Researcher: The target is a multidrug transporter from Eubacteriales, possibly just one domain of it.

Target sequence: MVEEKYTEQDWKLFRARLPDWQSAYMDRLNQEYIEILTADMESADKFWRLEKRINVDRRKTGVEAEMRRSKLILNLYYLIKEGAIRVDDLEGFSDELQDHIKLMVNWKPGNDLK

Our starting design is a 66-residue minibinder: MSSWSEEEKARLLERLQDFHALLKEILRYLERESRENGNPGSNEKKIERLRAEIAFVRDQIRSLEQ

Where does it sit?

Modeller: Its two helices lie against the target's helices and loops. The target offers a hydrophobic patch of Ile73, Leu74, Tyr77, Met104 and Trp107, bordered by charged residues such as Arg59 and Asp112. All structures and outcomes here are computed, with each effect resting on a model's assessment of the interface rather than a measurement.

Researcher: The first step combines Arg11→Ile and Glu25→Ala in the binder's first helix with Arg49→Val in its second. What do those residues touch?

Modeller: On the target, Arg11 hydrogen-bonds to the Arg59 backbone, Glu25 hydrogen-bonds to Trp107 and the Gly110 backbone, and Arg49 forms a salt bridge with Glu96. The variant comes out behind in the prediction. Ile11 and Ala25 still pack, but Val49 hardly reaches the target. The lost polar contacts may be responsible, though no mutation is isolated.

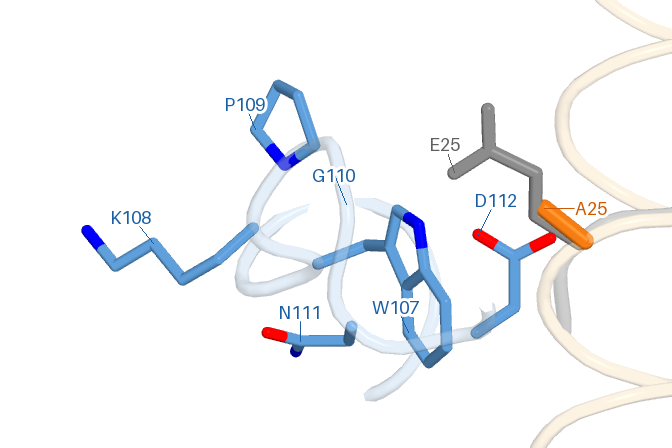
Glu25→Ala near the target's Trp107, Gly110 and Asp112, with the old side chain gray, the new one orange and target residues blue. In every panel, a dashed line is a polar contact in that particular model; the discussion ignores those that don't recur across predictions.

Researcher: What about Glu8→Pro, Phe19→Trp and Arg32→Trp, all in the first helix?

Modeller: Glu8 pairs with the target's Arg58, Phe19 lies in the hydrophobic patch, and Arg32 bonds to the Asp112 backbone. The calculation heavily disfavors this combination and finds no reliable pose. Proline could distort the helix, or either tryptophan could be too bulky.

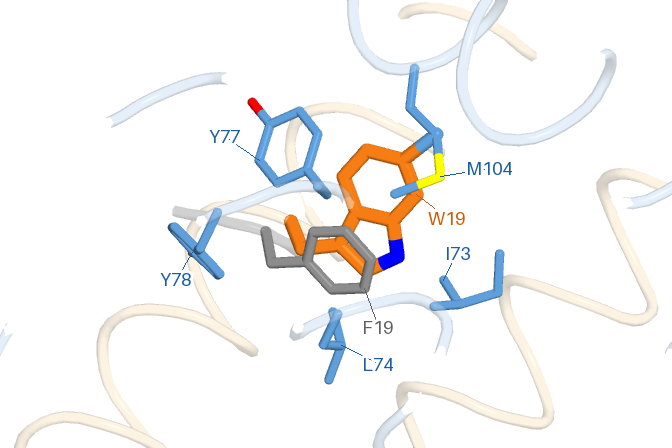
Phe19→Trp beside the target's Ile73, Leu74, Tyr77 and Met104.

Researcher: And Leu23→Phe with Glu25→Ile?

Modeller: Leu23 only grazes the target's Met104, while Glu25 has its bonds to Trp107 and Gly110. The modelled interaction gets much weaker. The binder's placement is too uncertain for contacts to explain why.

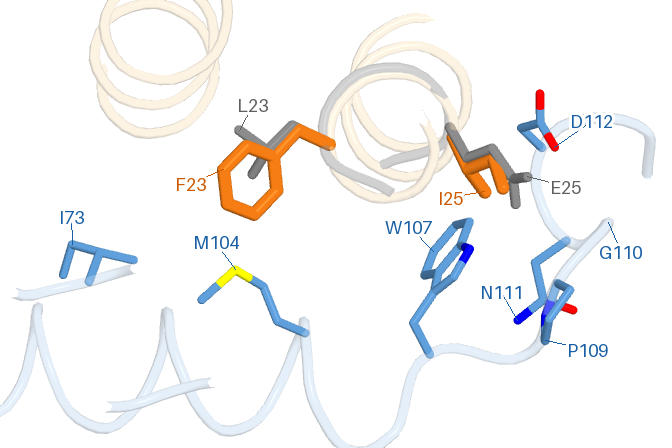
Leu23→Phe and Glu25→Ile, laid onto the earlier pose near the target's Met104 and Trp107.

Researcher: What does Trp4→Tyr do, in the binder's opening loop?

Modeller: Trp4 has no consistent partner. The variant is predicted to bind more tightly and becomes the current lead. Tyr4 packs against the target's Glu66 and hydrogen-bonds to it, so a ring tipped with a hydroxyl probably suits this polar loop.

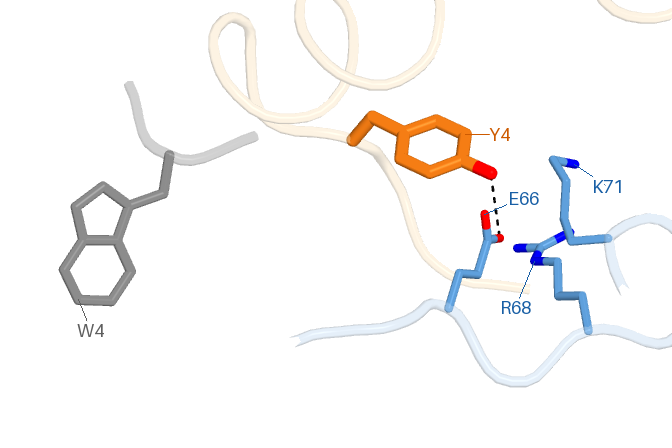
Trp4→Tyr near the target's Glu66 and Arg68, with the old binder laid onto the new pose.

Researcher: With Tyr4 in place, how does Ile26→Phe fare?

Modeller: Ile26, in the first helix, rests against the target's Leu103, Met104 and Trp107. The mutant falls far behind in the prediction. Phe26 keeps those partners, but the binder's Glu25 loses its bond to Trp107. The larger ring may disturb its neighbors in this particular design.

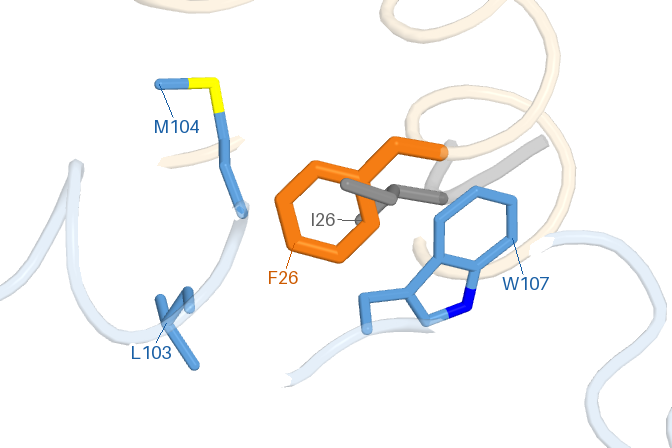
Ile26→Phe beside the target's Leu103, Met104 and Trp107.

Researcher: Suppose the step is Tyr4→Gly, Glu7→Ile and Ile26→Ala.

Modeller: Tyr4 holds the target's Glu66, Glu7 has no stable contact in this lead, and Ile26 spans Leu103, Met104 and Trp107. The set is disfavored by the calculation. Gly4 loses its partner, Ile7 brushes Arg59, and Ala26 reaches only Trp107. Either shortened side chain could account for the drop.

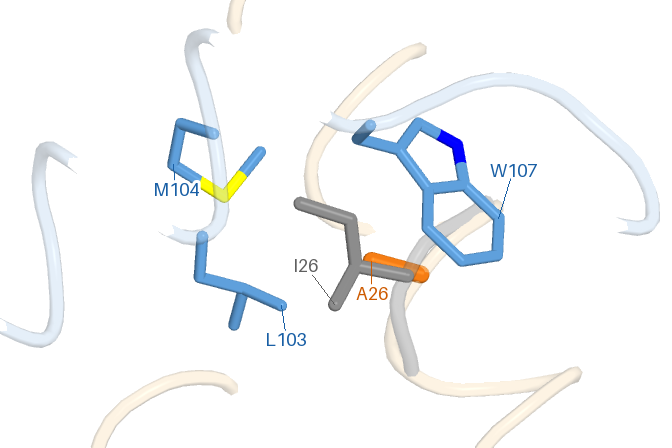
Ile26→Ala facing the target's Leu103, Met104 and Trp107.

Researcher: How about Lys46→Trp, in the second helix?

Modeller: Lys46 makes no lasting contact. Predicted binding is weaker, even though Trp46 packs against the target's Asp99, His100 and Leu103. The binder's Arg49 leaves the target's Lys5, but the contacts give no clear explanation.

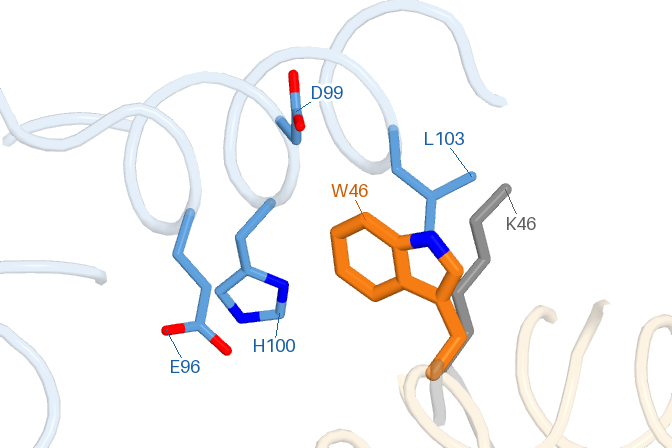
Lys46→Trp near the target's Asp99, His100 and Leu103.

Researcher: Back in the first helix, what follows from Leu12→Met and Glu25→Asp?

Modeller: Leu12 leans on the target's Lys71, and Glu25 bonds to Trp107 and Gly110. The modelled interaction gets weaker. Met12 makes only glancing contact, while Asp25 loses both bonds and stays near the like-charged Asp112. Aspartate may be too short, though the methionine could matter too.

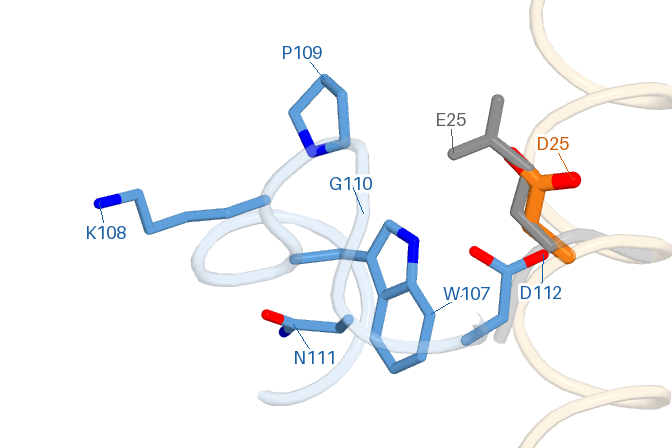
Glu25→Asp near the target's Trp107, Gly110 and Asp112.

Researcher: And Lys46→Leu together with Arg49→Tyr?

Modeller: Lys46 is unengaged, while Arg49 lies against the target's His100 and the like-charged Lys5. This pair comes out behind in the prediction. Leu46 meets His100, and Tyr49 touches Lys5, Tyr6 and His100. However, the binder's Leu12 and Leu23 lose their packing, so gains on one helix may come at the other's expense.

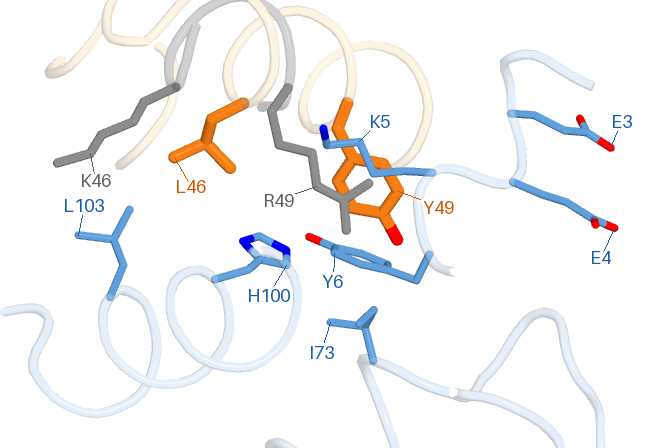
Lys46→Leu and Arg49→Tyr near the target's Lys5, Tyr6 and His100.

Researcher: What happens with Leu16→Arg and Arg49→Lys?

Modeller: Leu16, in the first helix, packs against the target's Leu74, and Arg49 against Lys5 and His100. The variant is predicted to bind far more weakly, with no dependable pose. A charge forced against the hydrophobic patch is a plausible cause, but Arg16 isn't tested alone.

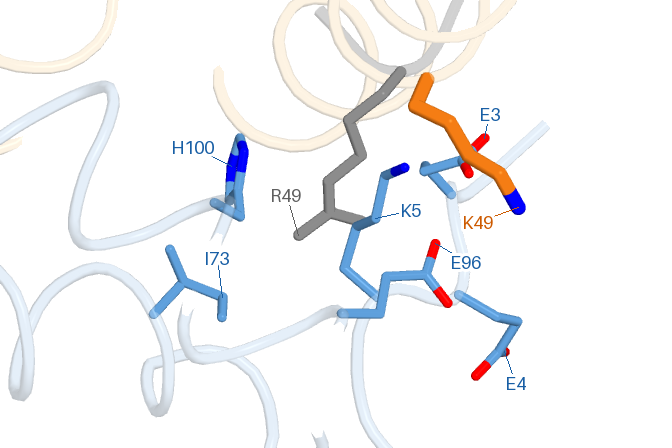
Arg49→Lys, laid onto the earlier pose near the target's Lys5, Glu96 and His100.

Researcher: Next come Arg15→Lys, Leu22→His and Arg28→Lys, along the first helix.

Modeller: On the target, Arg15 bonds to Arg59, Thr61 and Tyr78 and pairs with Glu82. Leu22 contacts Tyr77, Met104 and Trp107, and Arg28 pairs with Asp112. The calculation favors the combination, and all three mutations enter the current lead.

Both salt bridges disappear, as do the hydrogen bonds of the binder's Glu25, but Lys15 keeps the arginine's hydrogen bonds. His22 stays against Tyr77 and Trp107 and adds a bond to the Met104 backbone. A polar ring may suit that edge of the patch, although the credit can't be divided.

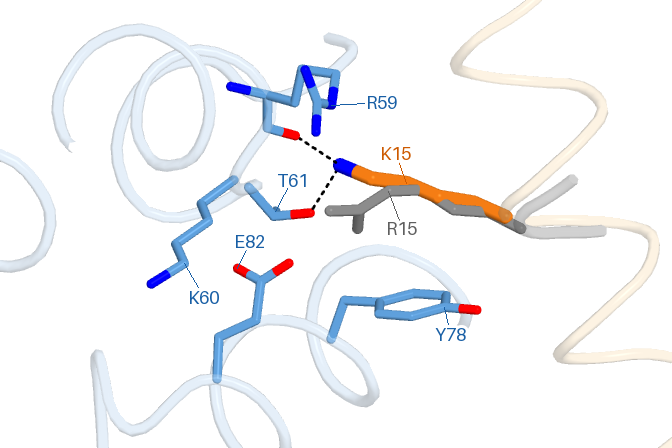
Arg15→Lys among the target's Arg59, Thr61, Tyr78 and Glu82.

Researcher: From there, what of Arg11→Ile, Phe19→Leu and Glu53→Leu?

Modeller: Arg11 now just packs against the target's Arg59, and Phe19 covers Ile73, Leu74, Tyr77 and Met104. Glu53, in the second helix, touches Ile73 and bonds to His100. The modelled interaction weakens. Ile11 keeps Arg59, but Leu19 loses Ile73 and Leu53 cannot make the hydrogen bond. Either loss might contribute.

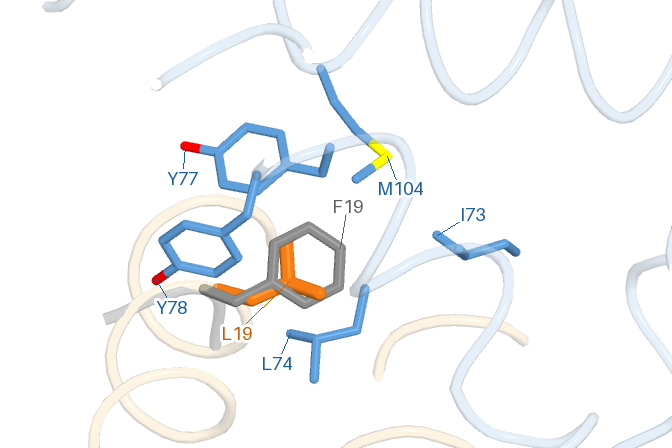
Phe19→Leu beside the target's Ile73, Leu74, Tyr77 and Met104.

Researcher: Does Ser63→Glu, late in the second helix, matter?

Modeller: Ser63 has no regular contact with the target. The prediction is about level, so the lead stays. Glu63 finds no partner either, presumably because it is too far away.

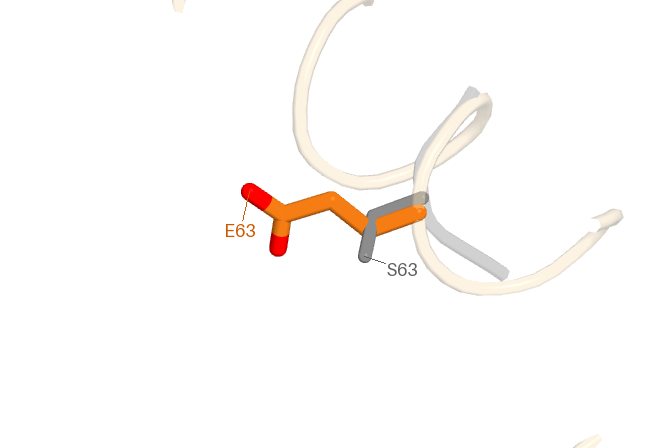
Ser63→Glu, with no target residue close enough to be drawn.

Researcher: What about Tyr29→Ala, in the first helix?

Modeller: Tyr29 packs against the target's Trp107 and Asp112 and bonds to the latter's backbone. Predicted binding is essentially unchanged, and the mutation isn't kept. Ala29 touches both residues without that bond, suggesting the ring adds little.

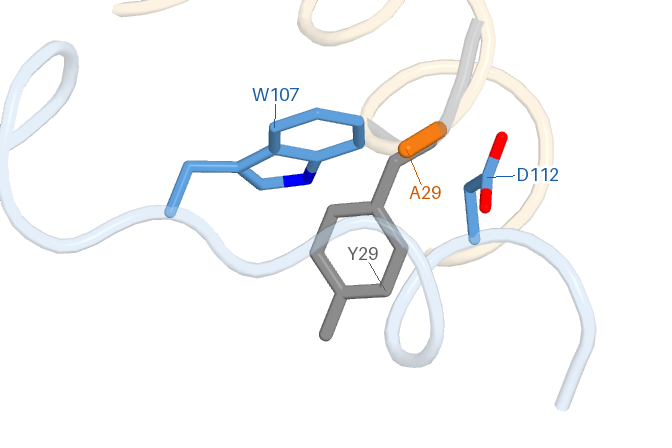
Tyr29→Ala beside the target's Trp107 and Asp112.

Researcher: How does Ile26→Phe do on this lead?

Modeller: Ile26 still touches the target's Leu103, Met104 and Trp107. This time the calculation has no real preference, and isoleucine stays. Phe26 keeps Leu103 and Trp107 but leaves Met104. The binder's Glu25 has no Trp107 bond left to lose, which may explain why the earlier penalty doesn't recur.

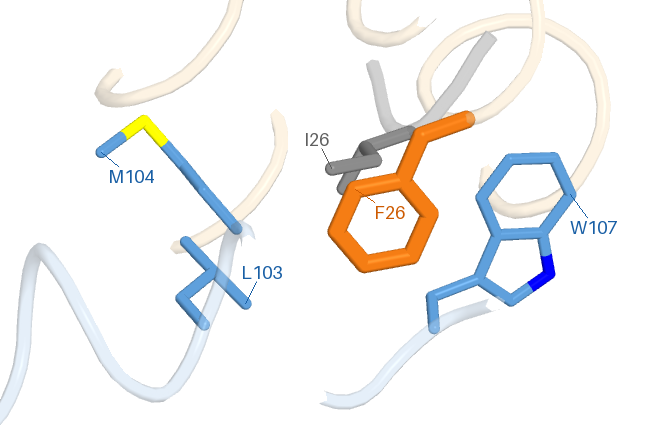
Ile26→Phe near the target's Leu103, Met104 and Trp107.

Researcher: And Arg11→Ile combined with Tyr29→Ala?

Modeller: Arg11 sits against the target's Arg59, and Tyr29 against Trp107 and Asp112. The pair comes out ahead in the prediction, giving a new lead. Ile11 packs against Arg59, and Ala29 against Trp107. Since Tyr29→Ala alone is neutral, Ile11 probably supplies the gain in this setting, perhaps by removing a positive charge beside the target's arginines. Its earlier setbacks involve other mutations that could mask a benefit.

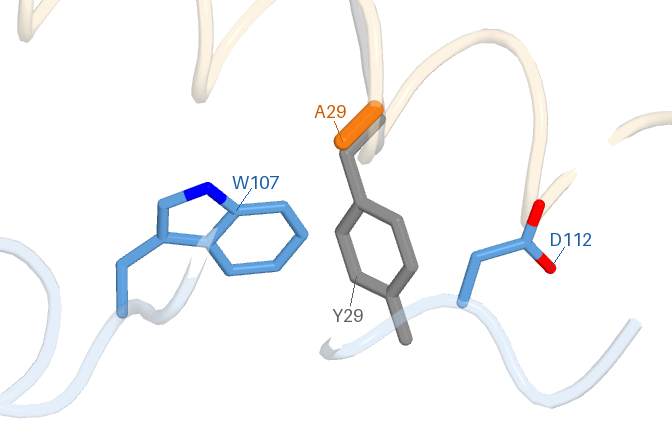
Tyr29→Ala near the target's Trp107 and Asp112.

Researcher: What do Asp18→Gly and Phe19→Leu do?

Modeller: Asp18 skims the target's Tyr78, while Phe19 contacts Leu74, Tyr77 and Met104. The variant is predicted to bind more weakly. Gly18 touches nothing consistently, and Leu19 trades Met104 for Tyr78. Leucine may fill the patch less well, and glycine may loosen the helix.

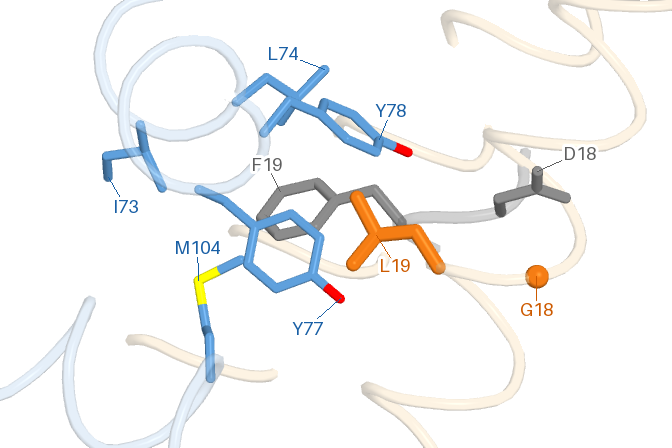
Asp18→Gly and Phe19→Leu near the target's Leu74, Tyr77, Tyr78 and Met104.

Researcher: Which design is best overall?

Modeller: The lead carrying Trp4→Tyr, Arg11→Ile, Arg15→Lys, Leu22→His, Arg28→Lys and Tyr29→Ala. It comes out far ahead of the start in the prediction, with a confidently modelled interface.

Its sequence is: MSSYSEEEKAILLEKLQDFHAHLKEILKALERESRENGNPGSNEKKIERLRAEIAFVRDQIRSLEQ

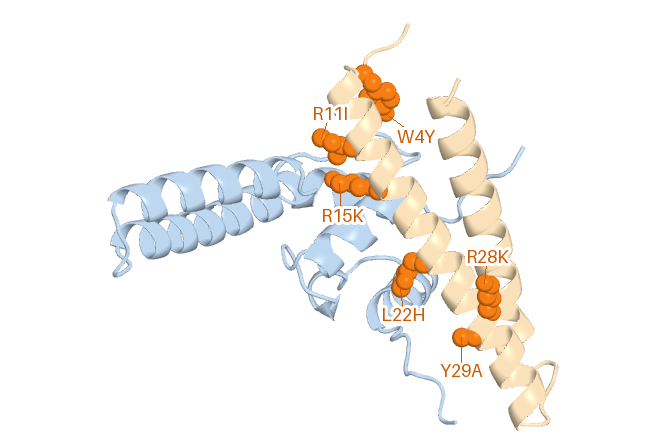
The final complex, with the target pale blue, the binder pale orange and side chains that differ from the start as orange spheres.

Researcher: So what does this target want from a binder?

Modeller: The predictions favor a hydrophobic stripe of binder residues Leu16, Phe19 and Ile26 across the target's Leu74, Tyr77, Leu103, Met104 and Trp107. Around it, they favor hydrogen bonds from Tyr4 to the target's Glu66, Lys15 to Thr61, His22 to the Met104 backbone and Glu53 to His100, though only Tyr4 is tested alone. Binder position 11 appears to suit an uncharged side chain against the target's Arg59, and alanine suffices at 29.

They argue against extra bulk at binder positions 26 and 46, which never helps. More tentatively, since these mutations come in groups, they disfavor a charge at 16, replacing Phe19, Glu25 or Arg49, and putting proline or glycine in the first helix.